Scientist: The surface this nanobody covers is mostly strands, with a short helical stretch and nearby loops, and is rich in aromatic side chains. It belongs to a cyclophilin TM1367-like domain-containing protein from the TACK group.

The target sequence: MGVDVAVPTSYRVRFELEGLGEAMGELVRIYAPRTVEALVRAMPIRGRAYPAEGYVYMQVPVSMGVEKPRREVEAGSIAYWPQARALCVYFKPFKPRQEVSLLGRVTENLEVFEGVKVGTPMLVKRVS

The starting nanobody, numbered sequentially rather than by an antibody scheme: EVQLVESGGGLVQAGGSLRLSCVASGITIEFRLIAWYRQPPGNERDWVATILERGTNYADSVKGRFTVSRDNAKNTLYLQMNSLEPEDTATYYCWDFARQIWGQGTLVTVSS

Predicted complex (target, then binder):
């Protein structure tokens, strides 16, 4: 029975936003294998979330080049922007000016991100 | 209304230095991700540098020569450009990550 080397195809993560609530997401390895693995290894990630037009961003302690680049993301997308070393959660469709690495999607309570204010404390952690 | 206004461009000899300013209004730049881009004549805009919440990030072509900083009291982002080369000739723009908006640009010409 080969149980010893399976690398998960995805990681379930939780976003905890102080004063607002929680959201659930899924990071999918094949979208951006090196970036997803680096982020998961750095979890739990504590930082400050900042609102943007149609998305929220937080700097993360990983430095990666773009993987399988995208110039368009759907509402619910979780992405990484290399030039800013930022994790982005889009709650509206978006066409980034720069190429981003798509990492996954928010699976529950996407709406919580619409309430984020400048510097909202956020924790991102693996739950499975 | 959010505005970014660049200034400080001009003509400079190779090897010289220039300091660009980006004054923001309608937003507070403290804790904001703002970047410098440049557009060489006849080309697309290229990323130059980003000021991060903690630290900075630079394009390889400008590392060691350019420094980005901010002055929160003046709501202003700076780009200090040293050891300028003719290849640095471009219109320089600041760009706000959150709103995806550009300033009007400021022209830097580096003569050989």
């Amino acid at each position: 029975m080969g149980v010893d080397v399976a690398v998960p195809t995805s990681y379930r993560v939780r976003f905890e936003l102080e004063g607002l609530g929680e959201a659930m997401g899924e990071l999918v390895r094949i979208y951006a294998p090196r970036t997803v693995e680096a982020l998961v290894r750095a979890m739990p990630i504590r930082g400050r979330a900042y609102p943007a037009e149609g998305y929220v961003y937080m700097q993360v302690p990983v430095s990666m080049g773009v993987e399988k680049p995208r110039r368009e993301v759907e509402a619910g997308s979780i992405a990484y922007w290399p030039q800013a070393r930022a994790l982005c959660v889009y709650f509206k469709p978006f066409k980034p000016r720069q190429e981003v690495s798509l990492l996954g999607r928010v699976t529950e309570n996407l709406e919580v991100f619409e309430g984020v204010k400048v510097g909202t404390p956020m924790l991102v952690k693996r739950v499975s | 209304e959010v505005q970014l206004v660049e200034s400080g461009g001009g003509l400079v000899q190779a090897g010289g230095s220039l300091r660009l300013s980006c004054v923001a209004s309608g937003i507070t730049i403290e804790f904001r991700l703002i970047a410098w881009y440049r557009q060489p004549p006849g080309n697309e805009r290229d990323w130059v540098a980003t000021i991060l919440e903690r630290g900075t990030n630079y394009a390889d072509s400008v590392k060691g020569r350019f420094t980005v900083s901010r002055d929160n009291a003046k709501n202003t982002l700076y780009l200090q450009m040293n050891s300028l080369e003719p290849e640095d000739t471009a219109t320089y723009y600041c760009w706000d990550f959150a709103r995806q908006i550009w300033g009007q640009g400021t022209l830097v010409t580096v003569s050989s």

Colleague: Every structure and outcome we discuss is a computed prediction, not a measurement. Each trial mutates the parent sequence, the best binder so far, and only improvements carry forward.

Scientist: Do arginine 32 to leucine and threonine 56 to tryptophan make a weaker binder?

Colleague: No, predicted binding is about unchanged. Arg32 in CDR1 only grazes target Tyr57, as Thr56 in CDR2 does target Arg85. Neither replacement finds a steady partner.

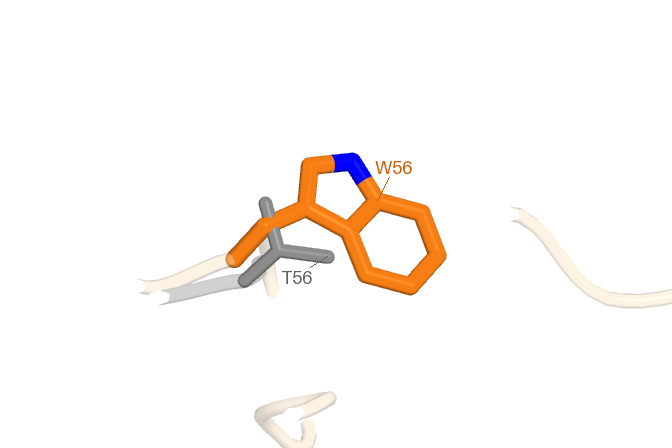
Threonine 56 to tryptophan, old side chain gray and new orange, with no target residue (blue in other close-ups) near enough to draw. The close-ups each come from a single predicted structure, whose polar contacts are dashed; the text goes by what most predictions agree on, which may be fewer bonds.

Scientist: Is binding gained or reduced with glutamate 53 to isoleucine and asparagine 57 to threonine?

Colleague: Reduced, by prediction. These CDR2 residues originally hydrogen-bond to target Tyr50 and the target's Gln83 backbone, respectively. Losing those bonds may matter, but the mutant cannot be placed reliably.

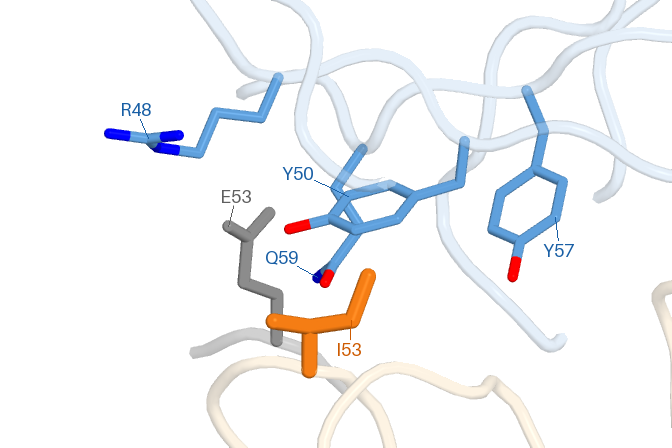
Glutamate 53 to isoleucine, with target Arg48, Tyr50 and Gln59.

Scientist: Do phenylalanine 31 to asparagine, isoleucine 34 to methionine and arginine 99 to glycine bring stronger binding?

Colleague: No, modelled binding roughly matches the parent sequence. Position 31 stops packing against target Tyr50, while binder Glu53 gains a possibly compensating salt bridge to target Arg48. Met34 and Gly99 make no lasting target contact.

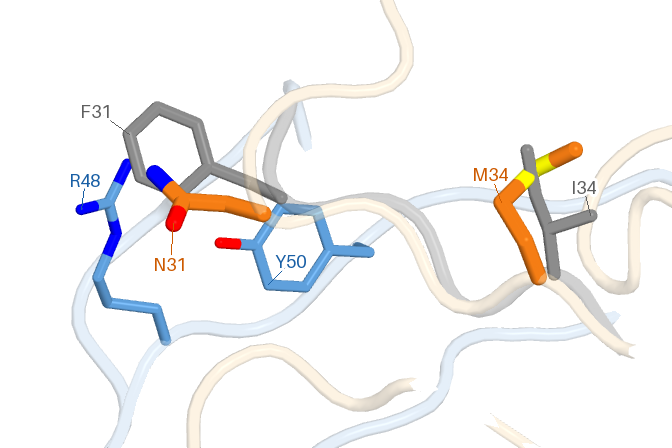
Phenylalanine 31 to asparagine and isoleucine 34 to methionine, with target Arg48 and Tyr50.

Scientist: What is expected of leucine 52 to phenylalanine?

Colleague: Probably improved binding, so this becomes the parent sequence. In CDR2, leucine rests against target Gln59 and Ala84. Phenylalanine keeps Gln59 and reaches target Tyr50 and Tyr57, suggesting that a broad, flat ring suits this patch.

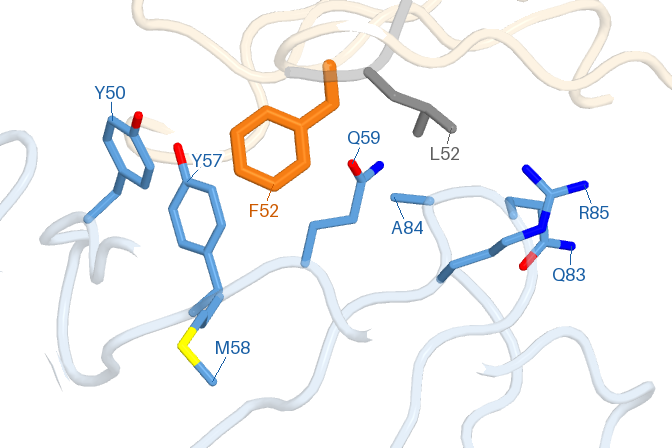
Leucine 52 to phenylalanine, with target Tyr50, Tyr57 and Gln59.

Scientist: Is the target bound less tightly after alanine 98 to glycine?

Colleague: Yes, less tightly in the prediction. This CDR3 position keeps its backbone hydrogen bond with target Glu53 but loses the methyl touching target Ala52. Glycine may also loosen the loop.

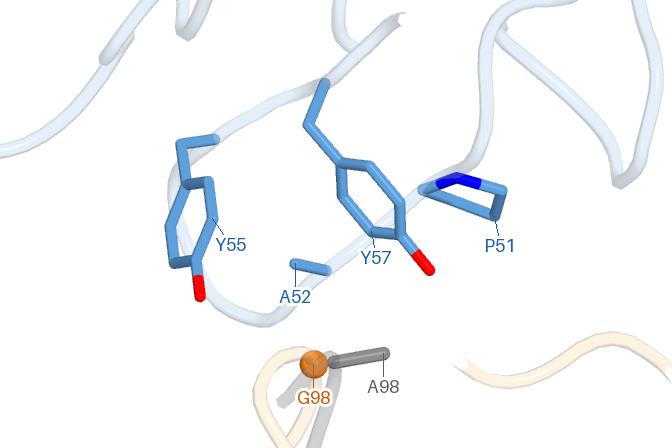
Alanine 98 to glycine, with target Ala52, Tyr55 and Tyr57.

Scientist: Do leucine 33 to alanine and arginine 54 to glycine weaken or strengthen the grip?

Colleague: They strengthen the predicted grip, and both stay. Leu33 in CDR1 presses against target Tyr57, Trp81 and Ala84, which alanine merely brushes; position 54 has no steady contact either way. Binder Phe52 gains a backbone hydrogen bond to target Gln59, so less bulk perhaps lets the loops settle.

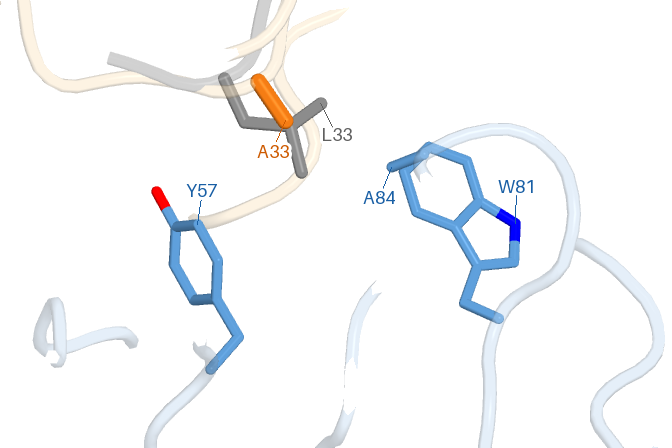
Leucine 33 to alanine, with target Tyr57, Trp81 and Ala84.

Scientist: Do phenylalanine 31 to tyrosine, threonine 56 to glutamate and phenylalanine 97 to serine make a weaker binder?

Colleague: No, a stronger one by prediction, and all three carry forward. Tyr31 still meets target Tyr50, and Glu56 adds a backbone hydrogen bond to target Arg85. Ser97 gives up packing against target Tyr55, Tyr57 and Cys88, while binder Ala33 gains a backbone hydrogen bond to that Tyr57. No single mutation can take the credit.

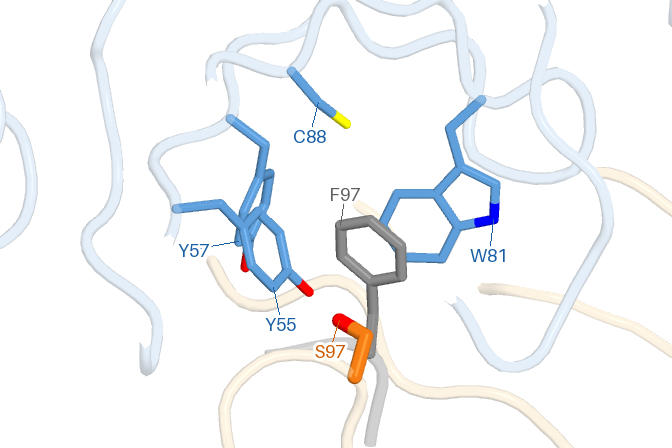
Phenylalanine 97 to serine, with target Tyr55, Tyr57, Trp81 and Cys88.

Scientist: Is binding gained or reduced with serine 97 to phenylalanine and alanine 98 to glycine?

Colleague: Predicted binding is reduced. Position 98 loses its hold on target Ala52 and Glu53, and binder Ala33 its contacts with target Tyr57 and Trp81. Crowding by the ring or glycine's flexibility could be responsible.

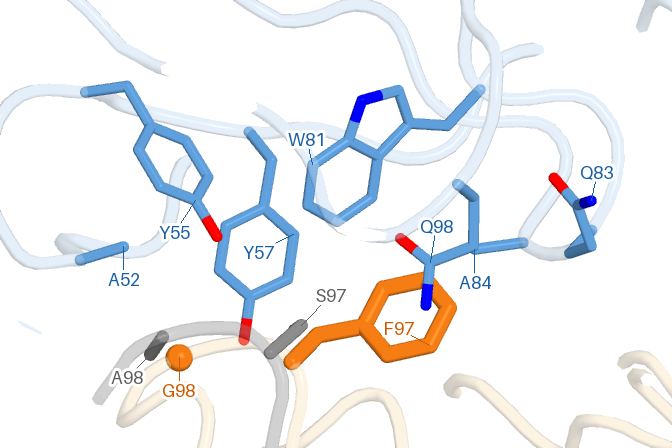
Serine 97 to phenylalanine and alanine 98 to glycine, with target Ala52, Tyr57 and Trp81.

Scientist: Does phenylalanine 52 to isoleucine bring stronger binding?

Colleague: No, modelled binding weakens. The ring now lies against target Gln59, Ala84 and Arg85. Isoleucine trades the last two for target Tyr57, and its branched shape may fit less well.

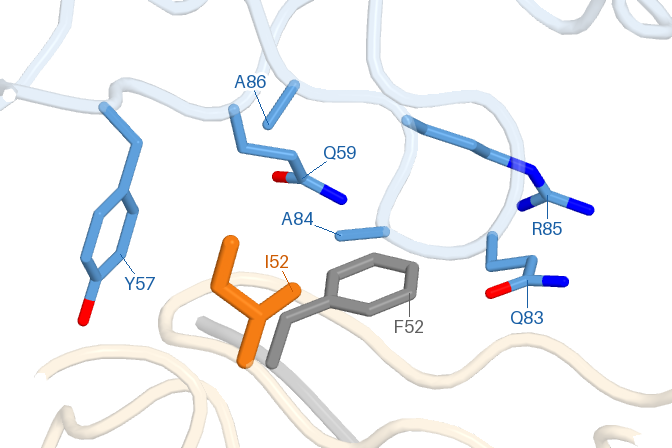
Phenylalanine 52 to isoleucine, with target Tyr57, Gln59, Ala84 and Arg85.

Scientist: What is expected of phenylalanine 52 to leucine with arginine 99 to tyrosine?

Colleague: Probably greatly diminished binding. Leu52 lacks the ring's contact with target Arg85. In CDR3, neutral Tyr99 still touches target Glu53 but cannot keep arginine's salt bridge to it.

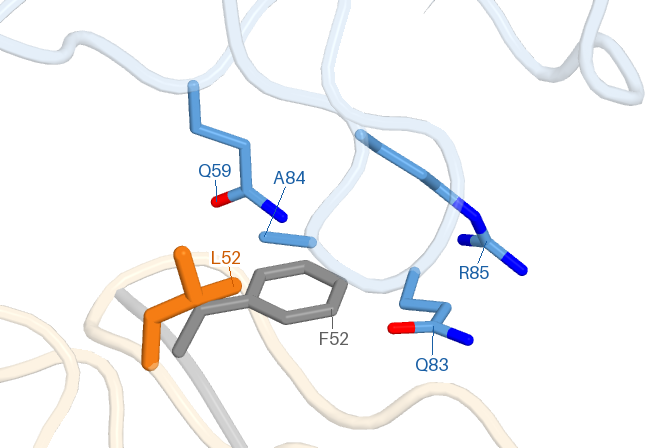
Phenylalanine 52 to leucine, with target Gln59, Ala84 and Arg85.

Scientist: Is the target bound less tightly after phenylalanine 52 to serine?

Colleague: Yes, less tightly, as computed. Serine hydrogen-bonds to target Gln59, which apparently does not repay the lost ring packing.

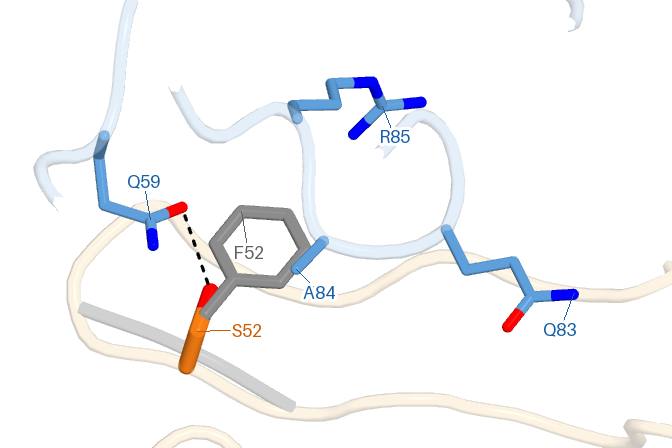
Phenylalanine 52 to serine, with target Gln59, Ala84 and Arg85.

Scientist: Do arginine 32 to asparagine and phenylalanine 52 to leucine weaken or strengthen the grip?

Colleague: They weaken the predicted grip sharply. Position 32 skims target Tyr57 either way, while Leu52 again misses target Arg85.

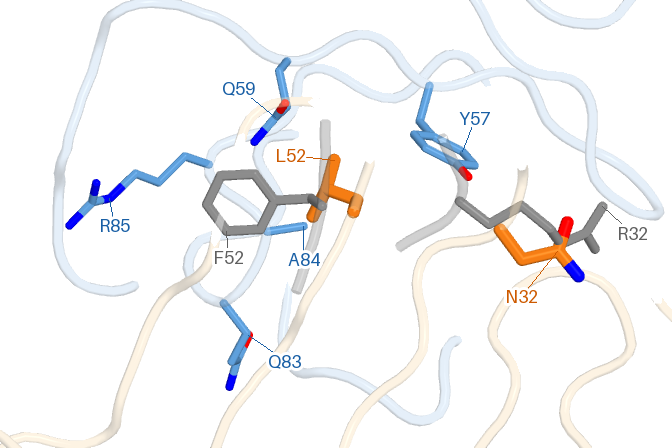
Arginine 32 to asparagine and phenylalanine 52 to leucine, with target Tyr57, Gln59 and Arg85.

Scientist: Does phenylalanine 52 to leucine alone make a weaker binder?

Colleague: Yes, far weaker by prediction, so it could account for both paired losses involving it. Packing against target Arg85 disappears again, though the contacts do not explain why leucine fares worse than isoleucine or serine.

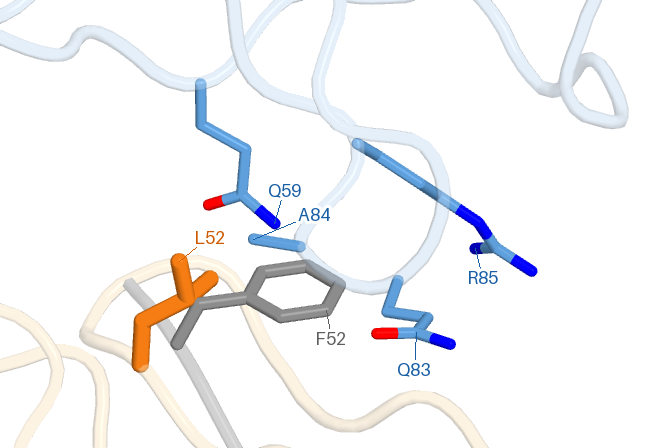
Phenylalanine 52 to leucine, with target Gln59, Gln83, Ala84 and Arg85.

Scientist: Is binding gained or reduced with serine 97 to asparagine and alanine 98 to threonine?

Colleague: Gained, in the prediction, giving a new parent sequence. Asn97 hydrogen-bonds to target Tyr55 and stays against target Trp81. Thr98 exchanges contacts with target Ala52 and Glu53 for a hydrogen bond to target Tyr57. Compact polar side chains plausibly suit these tyrosine hydroxyls. Binder Phe52 also shifts from target Arg85 to Tyr50 and Tyr57.

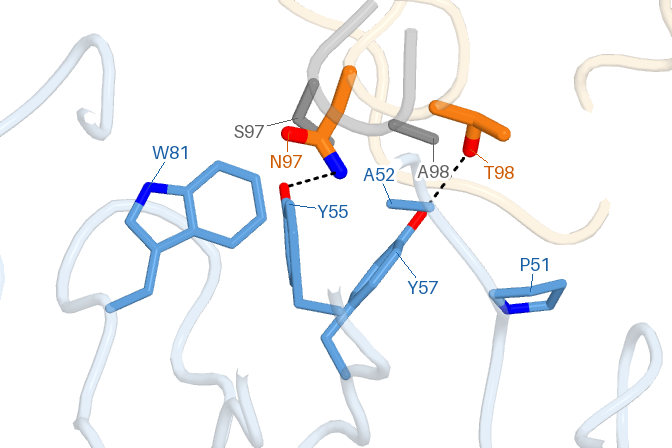
Serine 97 to asparagine and alanine 98 to threonine, with target Tyr55, Tyr57 and Trp81.

Scientist: Do tyrosine 31 to isoleucine, threonine 98 to histidine and glutamine 100 to tyrosine bring stronger binding?

Colleague: No, computed binding weakens greatly, although they add contacts with target Tyr50, Ala52 and Arg97, respectively. Binder Phe52 loses target Tyr50, Tyr57 and its backbone hydrogen bond to Gln59, so the new contacts may come at the expense of CDR2.

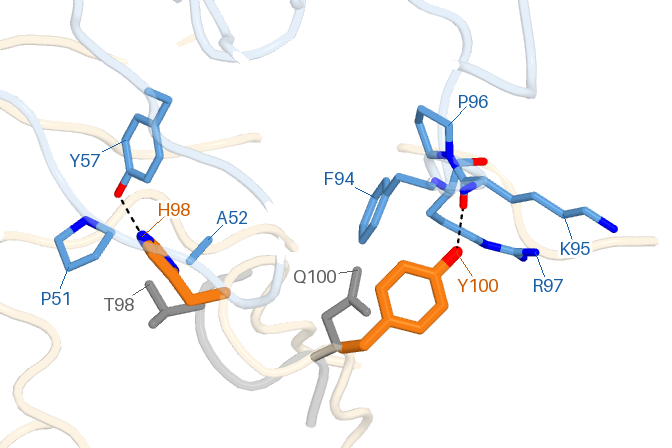
Threonine 98 to histidine and glutamine 100 to tyrosine, with target Ala52, Tyr57, Phe94 and Arg97.

Scientist: What is expected of tyrosine 31 to asparagine, alanine 33 to methionine and phenylalanine 52 to isoleucine?

Colleague: Probably much diminished binding. In the parent sequence, Tyr31 touches target Val118, while Ala33 and Phe52 both meet target Tyr57. Methionine may crowd that spot just as the ring is lost, but there is no dependable structure to show it.

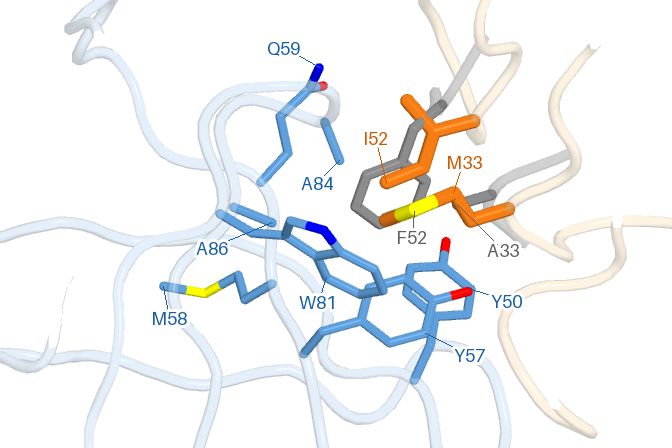
Alanine 33 to methionine and phenylalanine 52 to isoleucine, with target Tyr50, Tyr57, Gln59 and Trp81.

Scientist: Which design is best overall?

Colleague: The one combining Tyr31, Ala33, Phe52, Gly54, Glu56, Asn97 and Thr98. It is predicted to bind far better than the start, with a confidently modelled interface.

Its sequence: EVQLVESGGGLVQAGGSLRLSCVASGITIEYRAIAWYRQPPGNERDWVATIFEGGENYADSVKGRFTVSRDNAKNTLYLQMNSLEPEDTATYYCWDNTRQIWGQGTLVTVSS

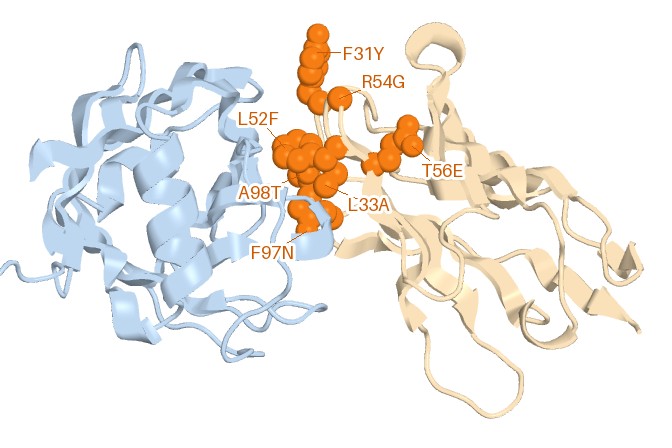
The final complex, target pale blue and binder pale orange, with side chains that differ from the start as orange spheres.

Scientist: What does this target want from a binder?

Colleague: Most clearly, the predictions favor phenylalanine at binder position 52, against target Tyr50, Tyr57 and Gln59. From combined mutations, they also favor a small residue at 33, beside target Tyr57 and Trp81, and compact hydrogen-bonding residues at 97 and 98, facing target Tyr55 and Tyr57.

Around these, binder Glu53 hydrogen-bonds to target Tyr50, and binder Asn57 to target Pro82 and Arg85. The binder's Tyr37, Trp95 and Trp102 meet target Arg97, and its Trp47 meets target Gln83, though no trial varies those four.

The predictions disfavor leucine, isoleucine or serine at 52, glycine at 98 and, less certainly, extra bulk at 33, 97 or 98.